Biochemist: Our nanobody covers a patch of helices and loops on a bacterial DUF305 domain-containing protein. Numbering is sequential along each chain.

Target: MHFMAGMIGHHAQAIAMAGWAPTHGASQAVRVLCERIVVAQTDEIAMSQRWLREHGEYVPPADPRGHIMQGMDQPMLMPGMLTPAQMAQLDSARGTNFDRLFLTDMIQHHQGAITMVQQLLAVPGAAQDGPVFRFASDVNADQTTEINRMKLMLDNLKQGSSQ

Starting nanobody: QVQLQESGGGLVQAGGSLRLSCAASGHTSSSGSMGWFRQAPGKEREFVGAIWTILGATSYADSVKDRFTISRDNAKNTVYLEMNNLKPEDTAVYYCAADRAFRIELDKEEYYDYWGQGTQVTVSS

Co-folded model of the target and the binder:
Amino acid sequence: MHFMAGMIGHHAQAIAMAGWAPTHGASQAVRVLCERIVVAQTDEIAMSQRWLREHGEYVPPADPRGHIMQGMDQPMLMPGMLTPAQMAQLDSARGTNFDRLFLTDMIQHHQGAITMVQQLLAVPGAAQDGPVFRFASDVNADQTTEINRMKLMLDNLKQGSSQ
Amino acid sequence: QVQLQESGGGLVQAGGSLRLSCAASGHTSSSGSMGWFRQAPGKEREFVGAIWTILGATSYADSVKDRFTISRDNAKNTVYLEMNNLKPEDTAVYYCAADRAFRIELDKEEYYDYWGQGTQVTVSS
């Protein structure tokens, strides 16, 4: 599995999850976060697809169900991705329950992307391509920052609901 | 609201090609989807294919996979259905549809709130 290809489906699911915020009663803070996720990860999908195209590699579609292998239409789940049941649970949630479940699930999802970066960098010589290394480093930094923000937001919700 | 207008239907010989267009006007959603359904005489309307607007990815019914291609022109707010290697069984009224909510599944007719009036495609044998 090529790291650049696996990120396309991974990011597509994050965009799908964030795309529910405007229609599922998300708080203002979660809606702003989701807008940022959509913009940033749309750009990263485009960069991944361009890199693969320029290198003559198979370019998987940005399918929110997962990674689509060449010649196949059945998705594979990447680390941290939600199962269909988990996606259905998130899609059914509204309001504060949507916020809580979204933050929980997106933290898991982001951690999966970081795991994929760690797996790439653990392979000797794997990040020799400058653009791939920069992309992986940016993903690691950006998603670590977003995880920390989401954990704080989730903690604030738990404190508010304990009364 | 959203209004959809299909064009490009007609009569074509088997093995031929045809390109349908669906122009959308009014308030559309970048988070939604646009798709194509078809209805042959005496049959229920069936899913042909659709595009997640924000992602640009497409999904197709098995019967048209590898023969039909959906694309979108963001500047014109138009979705296209390029149909190649047409068969007599592709004869139907083709409908454009739009869903303003984001959905993982694109093939559920009840998800689409806006529909065009349809365009006839007839494939002669």

Structural biologist: The structures and binding outcomes are all predicted, not measured.

Biochemist: In the binder's CDR2 loop, Trp52 touches target Asp63 and Pro64, Ile54 touches Ile15 and Val38, Leu55 touches Ala12, Ile15, Ala62 and Pro64, and Ala57 touches Ala62. Should I expect W52L/I54L/L55I/A57D to boost binding?

Structural biologist: No, expect a steep decline. The mutant has no reliable pose, and the edits' effects can't be separated.

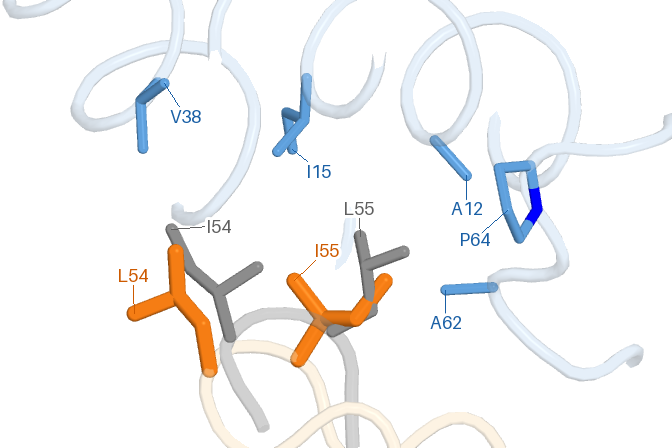
L55I/I54L overlaid on the earlier pose, with old side chains gray, new ones orange, and target residues, including Ile15 and Val38, blue. Here and below, any dashes link polar atoms that lie close in one sampled model; a bond that most other predictions lack is treated as absent in the text.

Biochemist: Binder Ile104, in CDR3, rests against target Trp20, Pro64, Arg65 and Met87. How does I104Y look?

Structural biologist: Poor; predicted binding deteriorates sharply, leaving no clear placement. Tyrosine may be too bulky there.

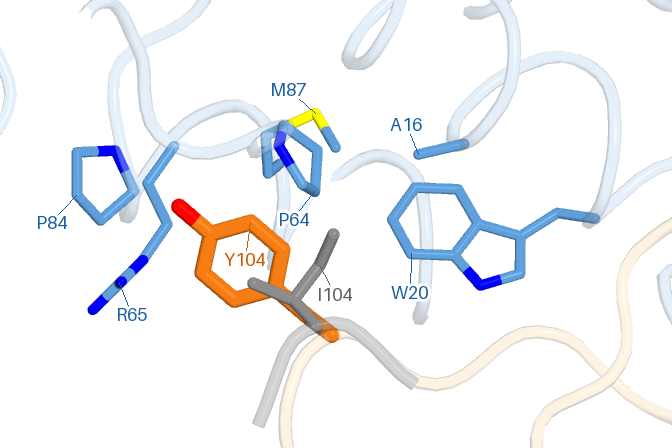
I104Y beside target Trp20, Pro64, Arg65 and Met87.

Biochemist: Quick sanity check on L55H, replacing the leucine against target Ala12 and Ile15: gain, loss, or wash?

Structural biologist: A large predicted loss, with uncertain docking. Polar histidine probably suits that nonpolar patch badly.

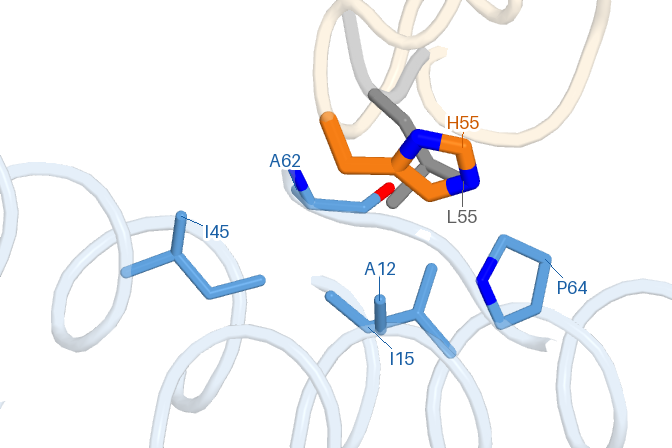
L55H near target Ala12, Ile15 and Pro64.

Biochemist: Binder Phe102, in CDR3, contacts target Ala16 and Trp20, with a backbone hydrogen bond to the latter. Should I expect a boost from changing it alongside other contact residues, in W52H/L55I/F102R/I104M?

Structural biologist: No, expect a severe decline. No dependable complex emerges. Losing two large hydrophobic side chains could contribute.

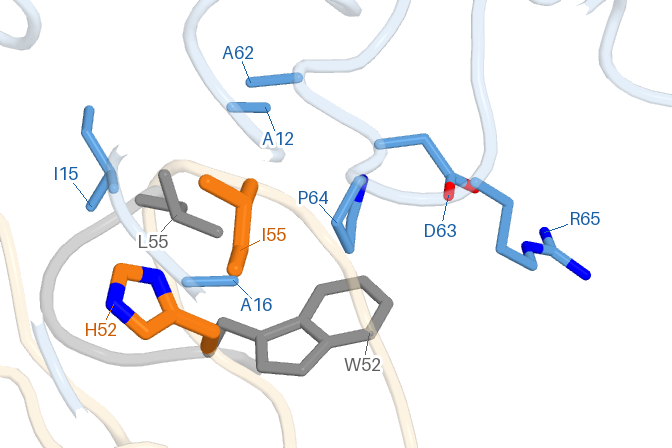
L55I/W52H with target Ile15, Asp63 and Pro64.

Biochemist: How does L55I look alone, against that same Ala12 and Ile15 patch on the target?

Structural biologist: Poor; modelled binding is far weaker, and the pose is unresolved. Isoleucine is similarly greasy but branches nearer the backbone, so shape seems to matter.

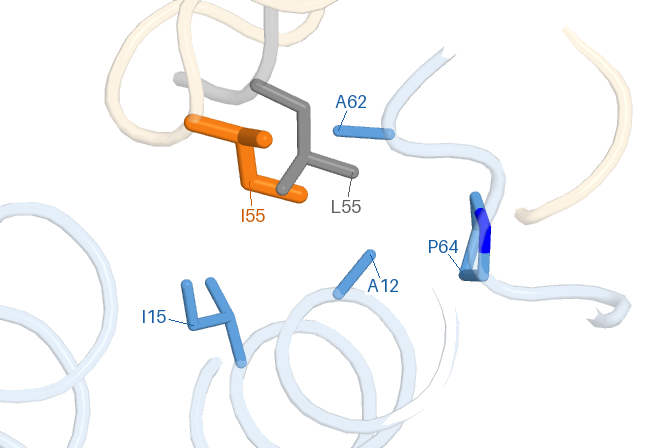
L55I among target Ala12, Ile15, Ala62 and Pro64.

Biochemist: A57S changes the alanine touching target Ala62. Gain, loss, or wash?

Structural biologist: A predicted gain, making this the best design so far. Serine keeps the contact and hydrogen-bonds to that residue's backbone, which probably outweighs binder Leu55 losing touch with it.

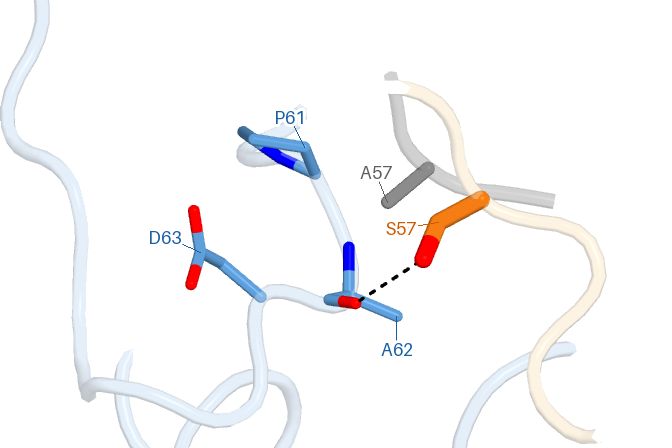
A57S beside target Pro61, Ala62 and Asp63.

Biochemist: With A57S carried forward, should I expect W52S/I54V/L55D/F102W to help? The old residues touch target Pro64, Ile15 and Trp20, among others.

Structural biologist: No, expect much weaker binding. There's no trustworthy pose, though aspartate's charge on a nonpolar patch is one plausible cost.

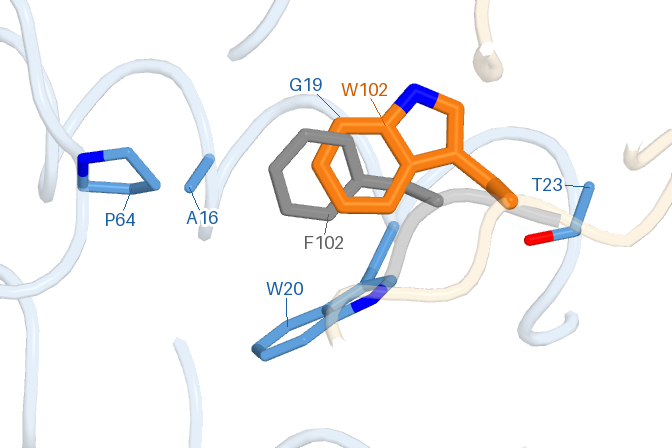
F102W overlaid on the earlier pose, near target Ala16 and Trp20.

Biochemist: How does S31I/W52F/I54L/S57R look? Binder Ser31, in CDR1, has no stable contact; the others meet target Pro64, Val38 and Ala62.

Structural biologist: Poor; computed binding falls heavily, without a settled placement. Losing the serine hydrogen bond may be part of it.

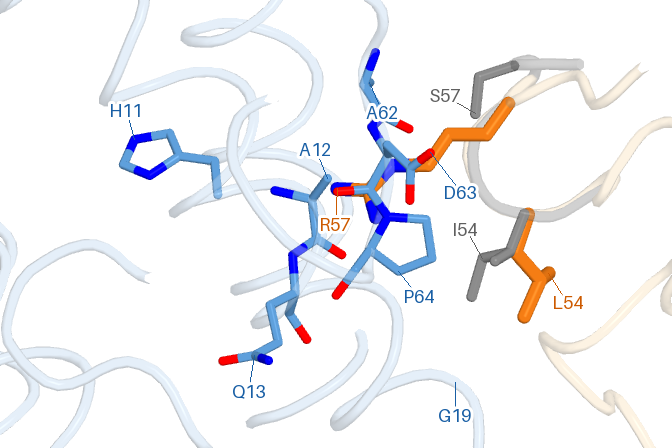
I54L/S57R overlaid on the earlier pose, near target Ala12 and Ala62.

Biochemist: Quick check on S57Y, replacing the serine bonded to target Ala62: gain, loss, or wash?

Structural biologist: A predicted loss. Tyrosine lies against target Asp63 and Pro64, and the nanobody shifts. Binder Trp52 gains helix contacts, while Ile54, Leu55 and Phe102 lose some packing. The ring probably can't fit where serine does.

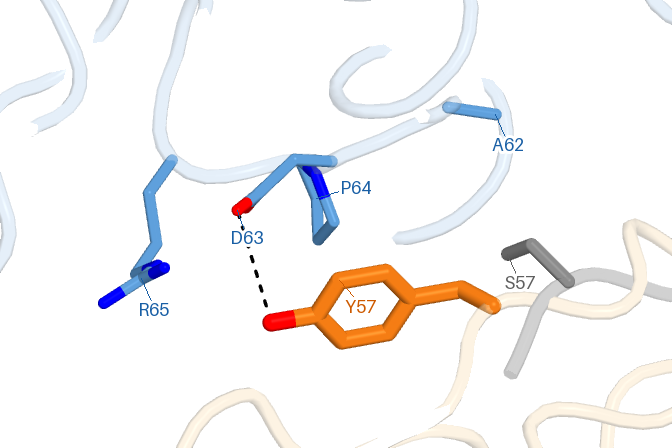
S57Y with target Ala62, Asp63 and Pro64.

Biochemist: Should I expect S31L/W52V/L55F/F102L to boost binding? Serine aside, those residues cover target Pro64, Ile15 and Trp20.

Structural biologist: No, expect a major decline, with no convincing complex. Hydrophobic character alone apparently isn't enough.

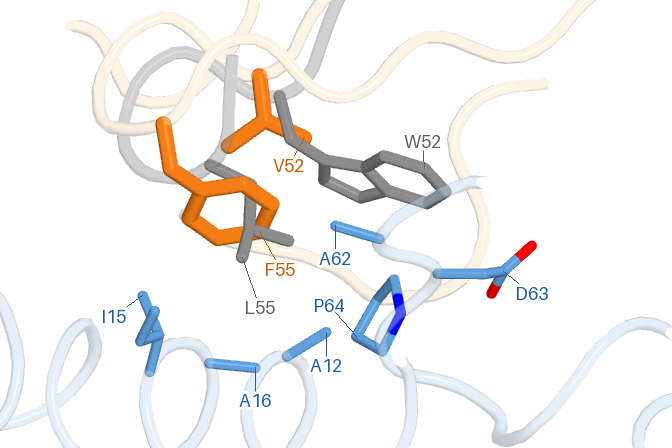
L55F/W52V overlaid on the earlier pose, near target Ile15 and Pro64.

Biochemist: How does F102Y look, adding a hydroxyl to the ring against target Ala16 and Trp20?

Structural biologist: Poor; predicted binding deteriorates greatly. Tyrosine keeps the backbone bond but trades packing against target Trp20 for Gly19. Binder Ile54 loses target Ile15, although binder Lys65 gains a salt bridge to target Asp73. The hydroxyl may displace the ring.

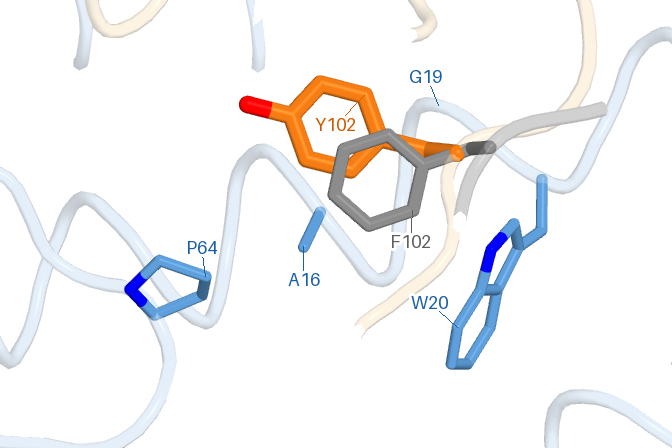
F102Y beside target Ala16, Gly19 and Trp20.

Biochemist: W52R/L55N/S57G changes residues touching target Asp63, Ile15 and Ala62. Gain, loss, or wash?

Structural biologist: A heavy predicted loss, with no definite pose. Removing both hydrophobic packing and the serine hydroxyl is a likely cause.

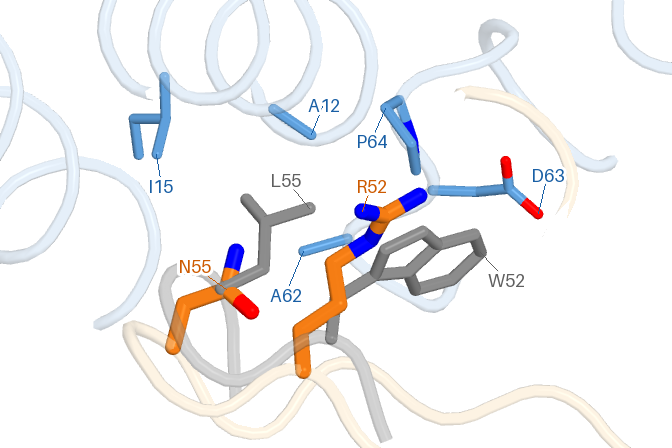
L55N/W52R overlaid on the earlier pose, near target Ile15 and Asp63.

Biochemist: Should I expect a boost from S31N/D99S/L106T? None of these CDR1 and CDR3 residues consistently touches the target.

Structural biologist: Yes, a boost is predicted, and this becomes the best design so far. Binder Asn31 touches target Gly19 and hydrogen-bonds to its backbone, while the other two still make no lasting contact. Binder Ala101 gains target Thr23, and binder Ile104 loses target Pro64. The new bond may help, but no mutant isolates it.

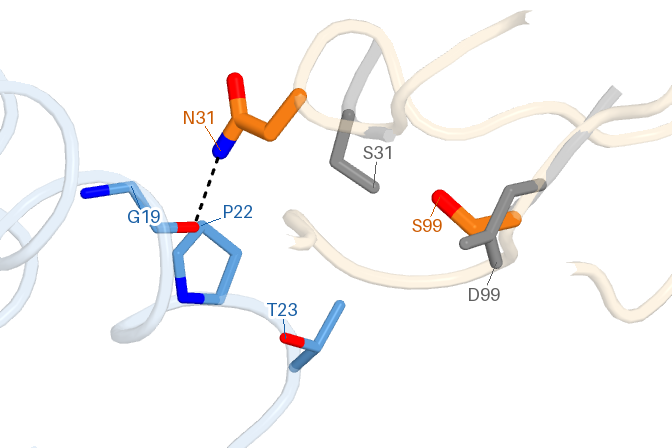
S31N/D99S with target Gly19, Pro22 and Thr23.

Biochemist: Building on that, how does S29R/L55M/F102N look? Binder Ser29, in CDR1, grazes target Thr23; the leucine meets target Ile15, and the phenylalanine Ala16, Trp20 and now Pro64.

Structural biologist: Poor; expected binding drops steeply, and the placement is unreliable. Disturbing two hydrophobic contacts could explain it.

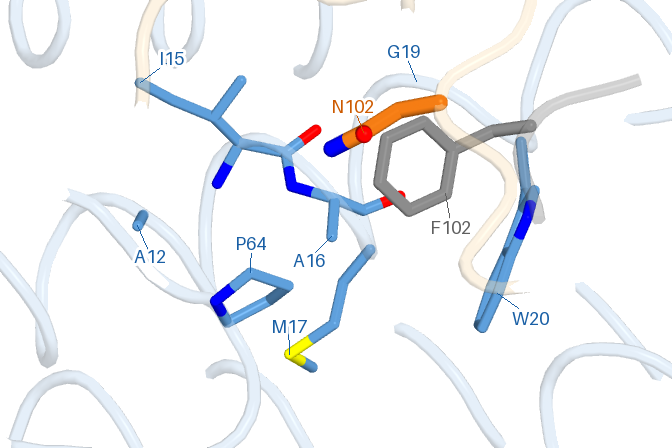
F102N near target Ala16, Trp20 and Pro64.

Biochemist: Sanity check on S33T/T53L/F102M/E109P, spanning all three CDRs: gain, loss, or wash? Only the phenylalanine has steady contacts, around target Trp20.

Structural biologist: A predicted gain, so the edits stay. Methionine keeps target Ala16, Trp20 and the backbone bond, while contact with target Pro64 passes back to binder Ile104. Its flexibility may ease packing, or the other edits, still without steady contacts, may shape the loops. The contacts don't settle which.

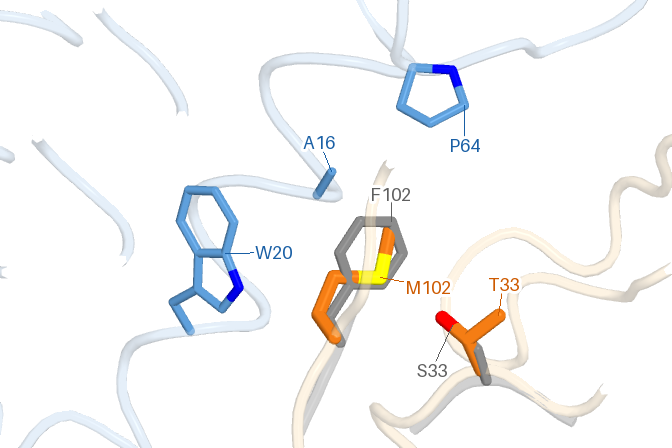
F102M/S33T with target Ala16, Trp20 and Pro64.

Biochemist: Which design is best overall?

Structural biologist: The one carrying S31N/S33T/T53L/A57S/D99S/F102M/L106T/E109P. It has a confidently modelled interface and is predicted to bind far better than the start.

Final nanobody: QVQLQESGGGLVQAGGSLRLSCAASGHTSSNGTMGWFRQAPGKEREFVGAIWLILGSTSYADSVKDRFTISRDNAKNTVYLEMNNLKPEDTAVYYCAASRAMRIETDKPEYYDYWGQGTQVTVSS

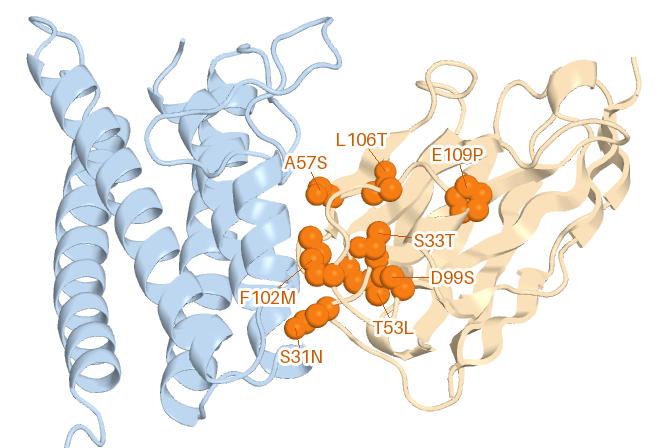
The final complex, with the target pale blue, the binder pale orange and changed side chains as orange spheres.

Biochemist: So what does this target want?

Structural biologist: The predictions favor a closely fitted hydrophobic core: binder Trp52, Ile54 and Leu55 across target Ala12, Ile15, Val38 and Pro64, with binder Met102 and Ile104 around target Trp20. Position 55 prefers leucine even to isoleucine, and 102 accommodates phenylalanine or methionine. The case for Trp52 and Ile54 is less direct, since neither changes alone.

Around that core, they favor small polar residues that reach the target's backbone: binder Ser57 and, less certainly, Asn31. Binder Lys65 and Glu105 add salt bridges to target Asp73 and Arg65, though binder Asp62 brings a like charge near the former.

They argue against tyrosine at binder positions 57, 102 and 104, polar residues at 55, and replacing several core residues at once.